The target is dephospho-CoA kinase from Eubacteriales.

Target sequence: MSVKRIGLTGGIATGKSTVSRYLNHLGYVVLDSDQFAHEAYQDADVYHEIETYFPSCVSNGMIDRQALGRLVFDDPDQKKKLESIIHPYVKARLHQGIQQHHDQGLIFLDIPLLFEAHMEDFCDEIWVVNLSWEAQLERLIKRNGLSEAEALSRMKSQWPLREKCAQADFVIDNNGDLASLYAQIDQRLEADDHA

Starting minibinder sequence: DKEAELARLKEEAFEAVMEVGAELERLREEGASDAEEEELSRQLSATMAEYHMKLTAVDPDAHRFVRFMNYLFTFLYGSLD

The two are predicted to dock like this:
């Protein structure tokens, strides 16, 4: 029996973690792709592939992430090779989690790099947590201590949130209060249950 | 020239961003607190903003490199959002 895969993503300062925590509170499984990617760097099979293709980036049984970064920054071919090692591991771990919870009907996949890593086809639906430009700017200034100029620069250097929203099946509007946020999620989940 | 200056700034940006990553890795080994990760998030954001401004002052299309650095950091260390 197949499980409906809902990819969850957002942009800088949009509040995706608030959505993820609420889904957990409701009893849904939310798989953390960042955690799986982190664990890839601890995996023996990944280690051997890195040793084969990037031998200067391993020593004493450990993968040197800074050394990997050094080899792939500004080198598209090396970037693709590293991705060809890490992405299959992450996808395999996502598949394992989906299989373990096949009786849930649906499962959430928290994928911060969903569009950047071209993972759209892995998901049946894509939910994007959205926040207005002004609210993102305000959060960056207040939470990150950035000047207005710095916050504007940070936002301009991000993958455009509007492009993510244009590809989403459901856009979660986080401009209101928490009750409004939760109501949107509740209503969407009720629609999915009756579909 | 512009290409040499751009290459120099890219190297500086890479080193600064990877320093945040190394510190995050170290803190996580010790059981990083929410406050410690929040501080690194502030440092990452400030660093990215600084180099976005410096790089785009030399070449407006260099914003693509900063987008790549955001991707690379998240790919290696996970999101700090």
């Amino acid at each position: 029996m197949s499980v409906k895969r809902i990819g969850l993503t957002g942009g800088i300062a949009t509040g995706k973690s608030t959505v993820s925590r609420y889904l957990n509170h409701l009893g849904y499984v939310v798989l953390d792709s960042d955690q799986f990617a982190h664990e890839a760097y601890q995996d023996a099979d990944v280690y051997h592939e890195i040793e084969t293709y990037f031998p200067s980036c391993v020593s004493n049984g450990m993968i040197d992430r800074q050394a990997l970064g050094r080899l792939v920054f500004d080198d598209p071919d090396q970037k693709k090779k590293l991705e060809s090692i890490i992405h299959p591991y992450v996808k395999a771990r996502l598949h394992q989690g989906i299989q373990q919870h096949h009786d849930q009907g649906l499962i959430f996949l928290d994928i911060p790099l969903l569009f950047e890593a071209h993972m759209e086809d892995f998901c049946d639906e894509i939910w994007v947590v959205n926040l207005s430009w002004e609210a993102q700017l305000e959060r960056l200034i207040k939470r990150n201590g950035l000047s207005e100029a710095e916050a504007l620069s940070r936002m301009k250097s991000q993958w455009p949130l509007r492009e993510k929203c244009a590809q989403a099946d459901f856009v979660i509007d986080n401009n209101g209060d928490l009750a409004s946020l939760y109501a949107q999620i509740d209503q969407r989940l009720e629609a999915d249950d009756h579909a | 020239d512009k290409e040499a200056e751009l290459a120099r700034l890219k190297e500086e940006a890479f080193e600064a961003v990877m320093e945040v990553g190394a510190e995050l890795e170290r803190l996580r080994e010790e059981g990083a607190s929410d406050a410690e990760e929040e501080e690194l998030s502030r440092q990452l954001s400030a660093t990215m903003a600084e180099y976005h401004m410096k790089l785009t002052a030399v070449d407006p299309d260099a914003h693509r490199f900063v987008r790549f650095m955001n991707y690379l950091f998240t790919f290696l260390y996970g999101s700090l959002d």

All structures here are computed models of target and binder together, and all outcomes are predictions from them, not measurements.

The first mutant combines F14Y, F75S and D81S, and the calculation strongly disfavors it relative to the starting design. In binder helix 3, Phe75 lies against the target's Leu82, Glu83 and Ile86, with a backbone hydrogen bond to Tyr41; serine only grazes Tyr41 and Leu113. Ser81, at the binder's tail, loses contact with target Ile12. In helix 1, Tyr14 keeps the old ring's contacts and adds hydrogen bonding to the target backbone. Removing the large hydrophobic ring at position 75 is the likeliest cause, though it is not tested alone. The starting sequence remains the working design.

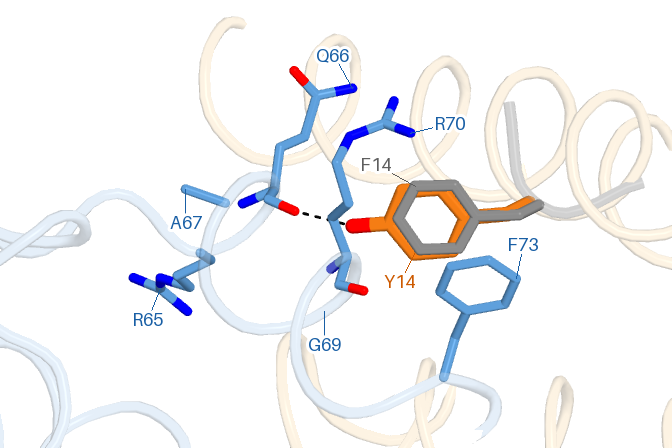
F14Y is shown near target Arg65, Gln66, Ala67, Gly69, Arg70 and Phe73, with the old side chain gray, the new one orange and target residues blue. Here and below, any dashes link polar atoms that lie close in one sampled model; a bond that most other predictions lack is treated as absent in the text.

E25Q, in helix 1, comes out level with the working design. Glu25 forms a salt bridge with target Arg65, while the neutral glutamine simply rests against it. The charge pair seems to contribute little, and the substitution is not kept.

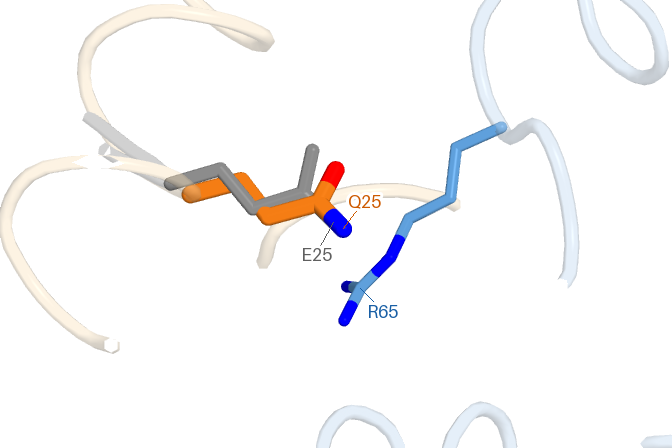
E25Q is shown beside target Arg65.

With E15D, also in helix 1, the prediction is essentially unchanged. Aspartate is one methylene shorter than glutamate but still forms the salt bridge to target Arg70, so either length appears to serve. Glu15 stays.

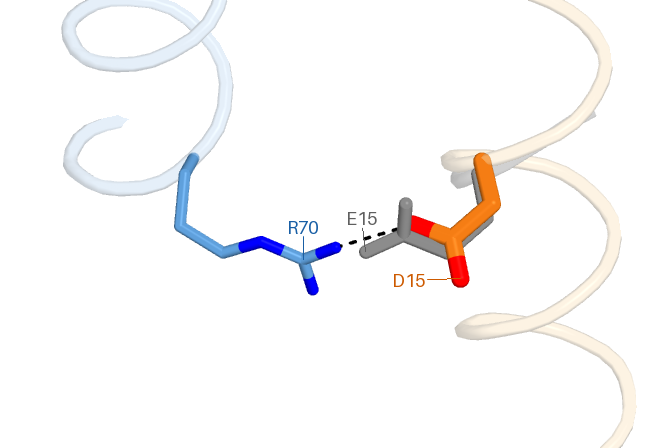
E15D is shown beside target Arg70.

The calculation neither favors nor disfavors M48I in helix 2. The branched isoleucine leans on target Arg154 as the flexible methionine does, suggesting that this contact does not demand one exact shape. Met48 is retained.

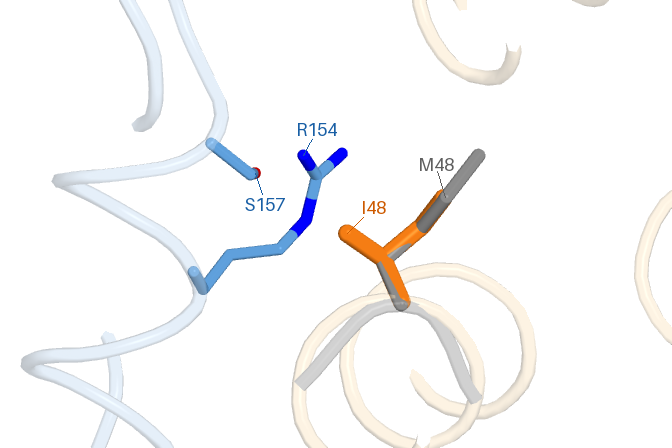
M48I is shown with target Arg154 and Ser157.

N70S, in helix 3, makes no appreciable difference to the prediction. Asn70 hydrogen-bonds to target Arg154, which the smaller serine hardly reaches. That neutral hydrogen bond therefore looks dispensable, and the working design is unchanged.

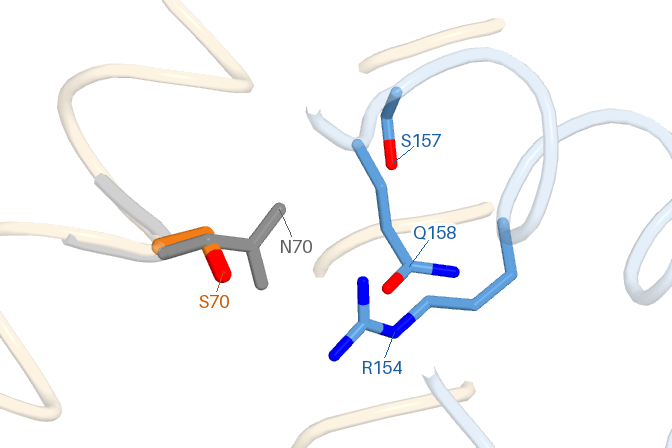
N70S is shown with target Arg154, Ser157 and Gln158.

At the same position, N70E comes out ahead in the prediction. Glutamate replaces the hydrogen bond to target Arg154 with a salt bridge and also hydrogen-bonds to target Gln158. Nearby, new hydrogen bonds involving backbone atoms link binder Ala49 and His52 to target Ser153, and binder Arg67 to target Ser157. Glutamate's combination of charge and reach may help seat the binder along this target helix. The mutant becomes the working design.

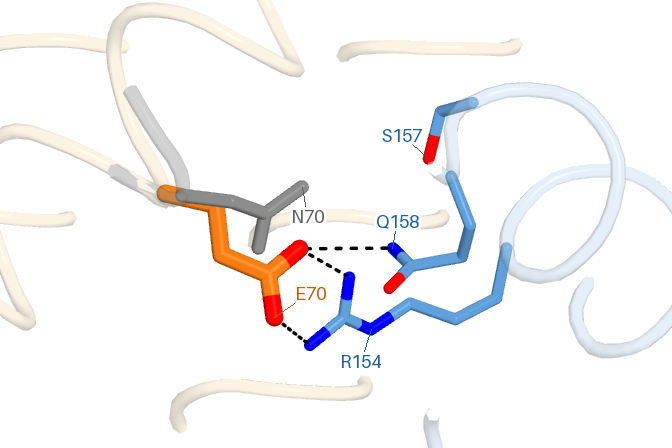
N70E is shown with target Arg154, Ser157 and Gln158.

The next mutant combines R28A, S45M and Y71F, and it is favored by the calculation. In helix 3, Tyr71 contacts the target's Lys79, Leu113 and Glu116 and hydrogen-bonds to Glu83. Without the hydroxyl, the ring sits instead among target Leu82, Glu83, Ile86 and His87, where the leucine and isoleucine offer suitable nonpolar surface. Ala28 in helix 1 gives up only a glancing contact with target His38, and Met45 in helix 2 touches target Asn144 as serine does. Binder Lys10 also gains a salt bridge to target Asp74. The resettled ring is a plausible explanation, but no substitution can be credited individually. All three enter the working design.

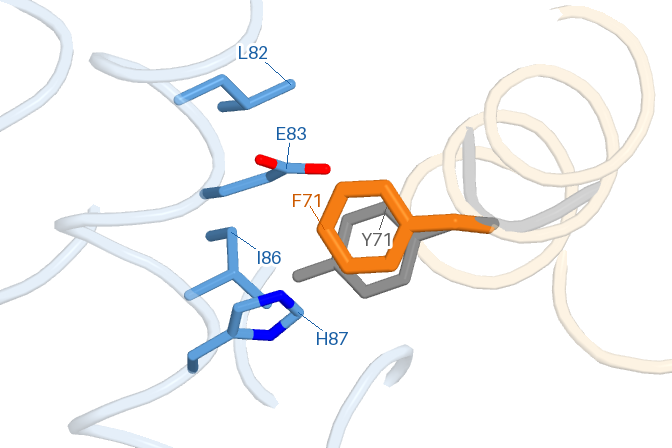
Y71F is shown with target Leu82, Glu83, Ile86 and His87, with the old binder laid onto the new pose.

E3A, near the start of helix 1, leaves the prediction about where it stands. Neither glutamate nor alanine has a lasting contact with the target here, which fits the lack of effect. The substitution is not carried forward.

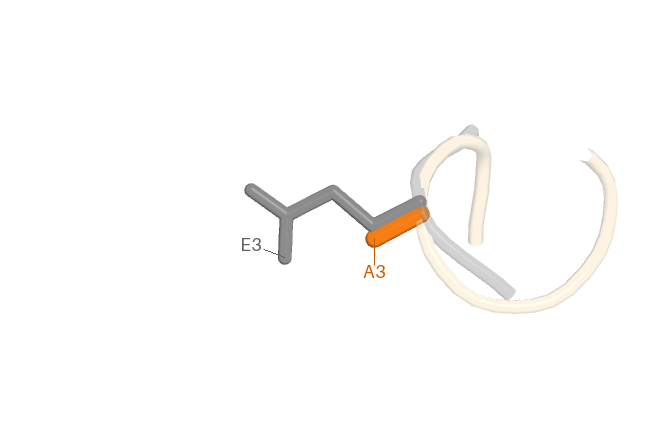
E3A is shown with no target residue close enough to be drawn.

Together, M53L, R67Y and E70R come out even with the working design. Leu53 in helix 2 preserves methionine's contacts. In helix 3, Tyr67 trades arginine's contact with target Leu113 for hydrogen bonds to the backbone of target Ser157 and Gln158. Reversing the charge at position 70 switches its salt bridge from target Arg154 to target Asp34. The new interactions may offset the lost ones, so pairing with Arg154 is apparently not the only workable arrangement. None of these substitutions is kept.

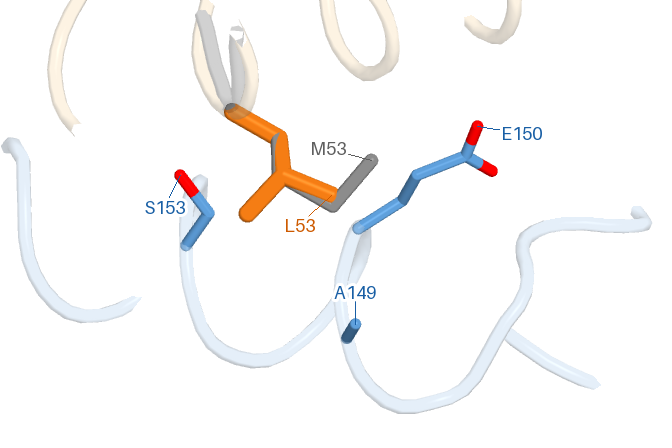
M53L is shown with target Ala149, Glu150 and Ser153.

A mutant carrying E25S, F68Y and E70D falls far behind in the prediction. Ser25 holds target Arg65 by a hydrogen bond in place of a salt bridge. In helix 3, Phe68 fits against the target's Val72, Phe73, Lys79 and Glu83; tyrosine hydrogen-bonds to the Val72 backbone and loses the Glu83 contact. Asp70 still pairs with target Arg154, but the bridge from binder Lys10 to target Asp74 disappears. An added hydroxyl and shorter side chains may shift the binder unfavorably, although their shares cannot be separated here. The mutant is set aside.

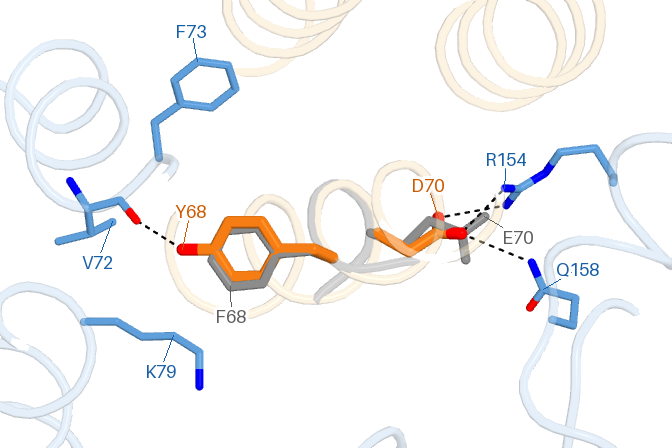
F68Y and E70D are shown with target Val72, Phe73, Lys79, Arg154 and Gln158, with the old binder laid onto the new pose.

On its own, E70D is disfavored by the calculation. Aspartate keeps the salt bridge to target Arg154 and hydrogen-bonds to target Gln158, so the local contacts do not explain the decline. Binder Met18 loses contact with target Arg65, hinting that the shorter acid reaches its partner at a cost elsewhere. The setback is smaller than in the preceding mutant, which suggests that E25S, F68Y or both add harm there. Glu70 stays.

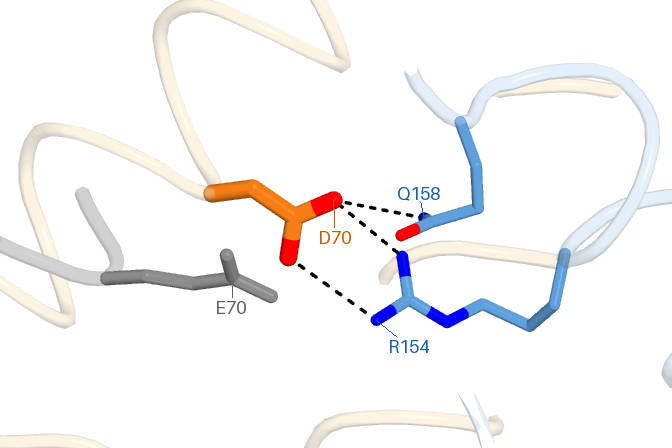
E70D is shown with target Arg154 and Gln158.

M53L alone produces no clear change in the prediction. Leucine covers the same target residues as methionine, Ala149, Glu150 and Ser153, so this surface seems to accept either medium-sized hydrophobic side chain. The working design keeps Met53.

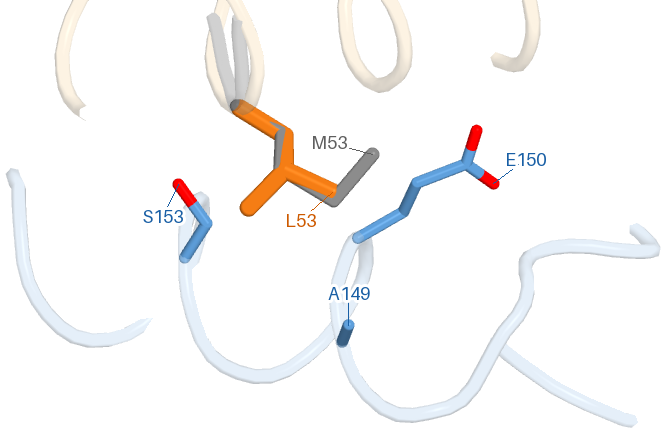
M53L is shown beside target Ala149, Glu150 and Ser153.

The combination of E15Q, F71H and L76F comes out behind in the prediction. Gln15 exchanges the salt bridge with target Arg70 for a hydrogen bond to target Gln66. The more polar His71 leaves the target patch around Leu82 and Ile86 and touches Leu113 instead. In helix 3, the bulkier Phe76 keeps leucine's contacts with target Tyr41 and Arg65 and adds Leu68 and Gly69, but loses the backbone hydrogen bond to Arg65. Vacating the Phe71 patch is a reasonable suspect, though any of the three may contribute. None is adopted.

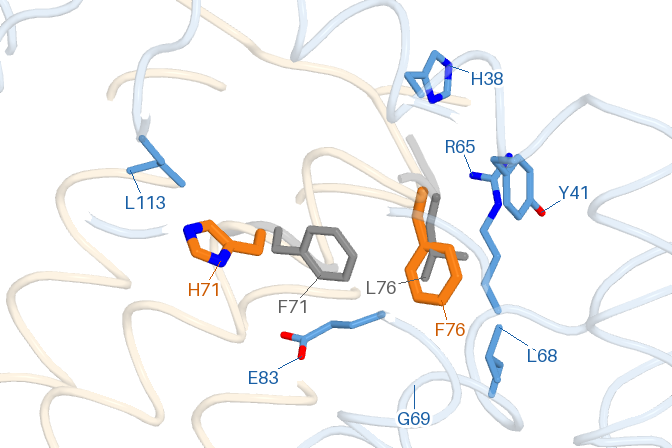
L76F and F71H are shown with target His38, Tyr41, Arg65, Leu68, Gly69, Glu83 and Leu113.

The calculation is indifferent to T74V in helix 3. Valine has nearly the shape of threonine, with a methyl replacing the hydroxyl, and it retains both the contact with target Asp34 and the backbone hydrogen bond to target His38. The hydroxyl appears unnecessary, as expected when the bond uses the main chain. Thr74 remains.

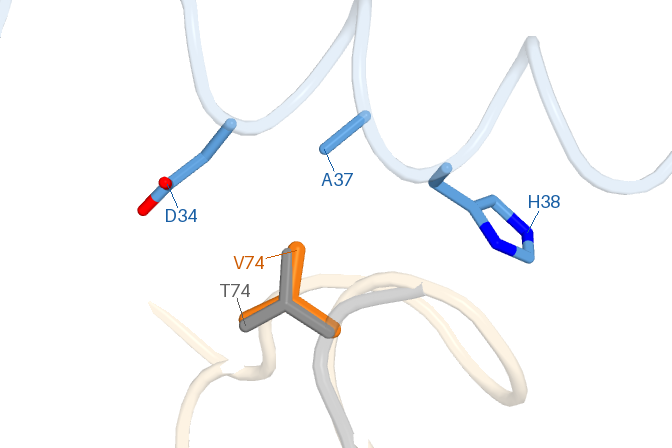
T74V is shown with target Asp34, Ala37 and His38.

F14N, L76K and S79T together are heavily disfavored by the calculation. The mutant cannot be placed reliably on the target, so its new contacts are unknown. In the working design, Phe14 lies across target Gly69, Arg70 and Phe73, Leu76 nestles against target Tyr41 and Arg65, and Ser79 in the tail only brushes target Asp34. Asparagine would remove a broad aromatic surface, and lysine would bring a positive charge near Arg65. Either could account for the result, but neither is isolated. The mutant is discarded.

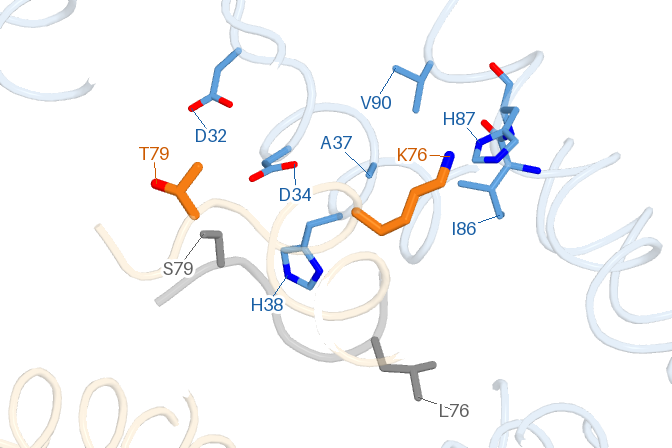
L76K and S79T are shown with target Asp32, Asp34, Ala37, His38, Ile86, His87 and Val90, with the mutant laid onto the earlier design's pose.

The best design overall carries R28A, S45M, N70E and Y71F. It comes out ahead of the starting design in the prediction, and its interface is modeled with confidence.

Final sequence: DKEAELARLKEEAFEAVMEVGAELERLAEEGASDAEEEELSRQLMATMAEYHMKLTAVDPDAHRFVRFMEFLFTFLYGSLD

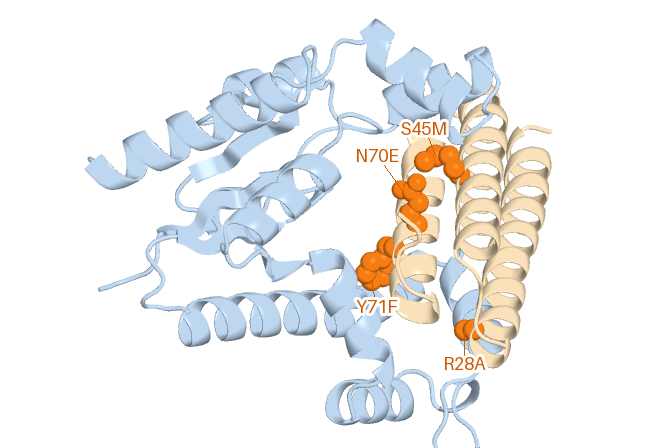
The whole final complex is shown with the target pale blue, the binder pale orange and the side chains that differ from the start as orange spheres.

Against this target, the predictions favor a binder whose helix 3 presents large hydrophobic side chains. Phe68 meets target Val72 and Phe73, Phe71 meets target Leu82 and Ile86, Phe75 meets target Ala40, Tyr41, Val46 and Ile86, and Leu76 meets target Tyr41 and Arg65. From helix 1, Phe14 adds a ring against target Phe73. Every mutant that makes one of these positions more polar is disfavored, although all of that evidence comes from combined substitutions.

Around this core, the favored design pairs opposite charges: binder Glu70 with target Arg154, binder Glu11 and Glu15 with target Arg70, and binder Lys10 with target Asp74. Glutamate at position 70 is the only substitution favored on its own, while arginine there holds level in the company of Tyr67 and Leu53. Conservative substitutions at binder positions 15, 25, 48, 53 and 74 are tolerated singly, without predicted gain. The predictions argue against shortening Glu70 to aspartate and, less directly, against shrinking the hydrophobic core residues or giving them hydroxyls, other polar groups or charge.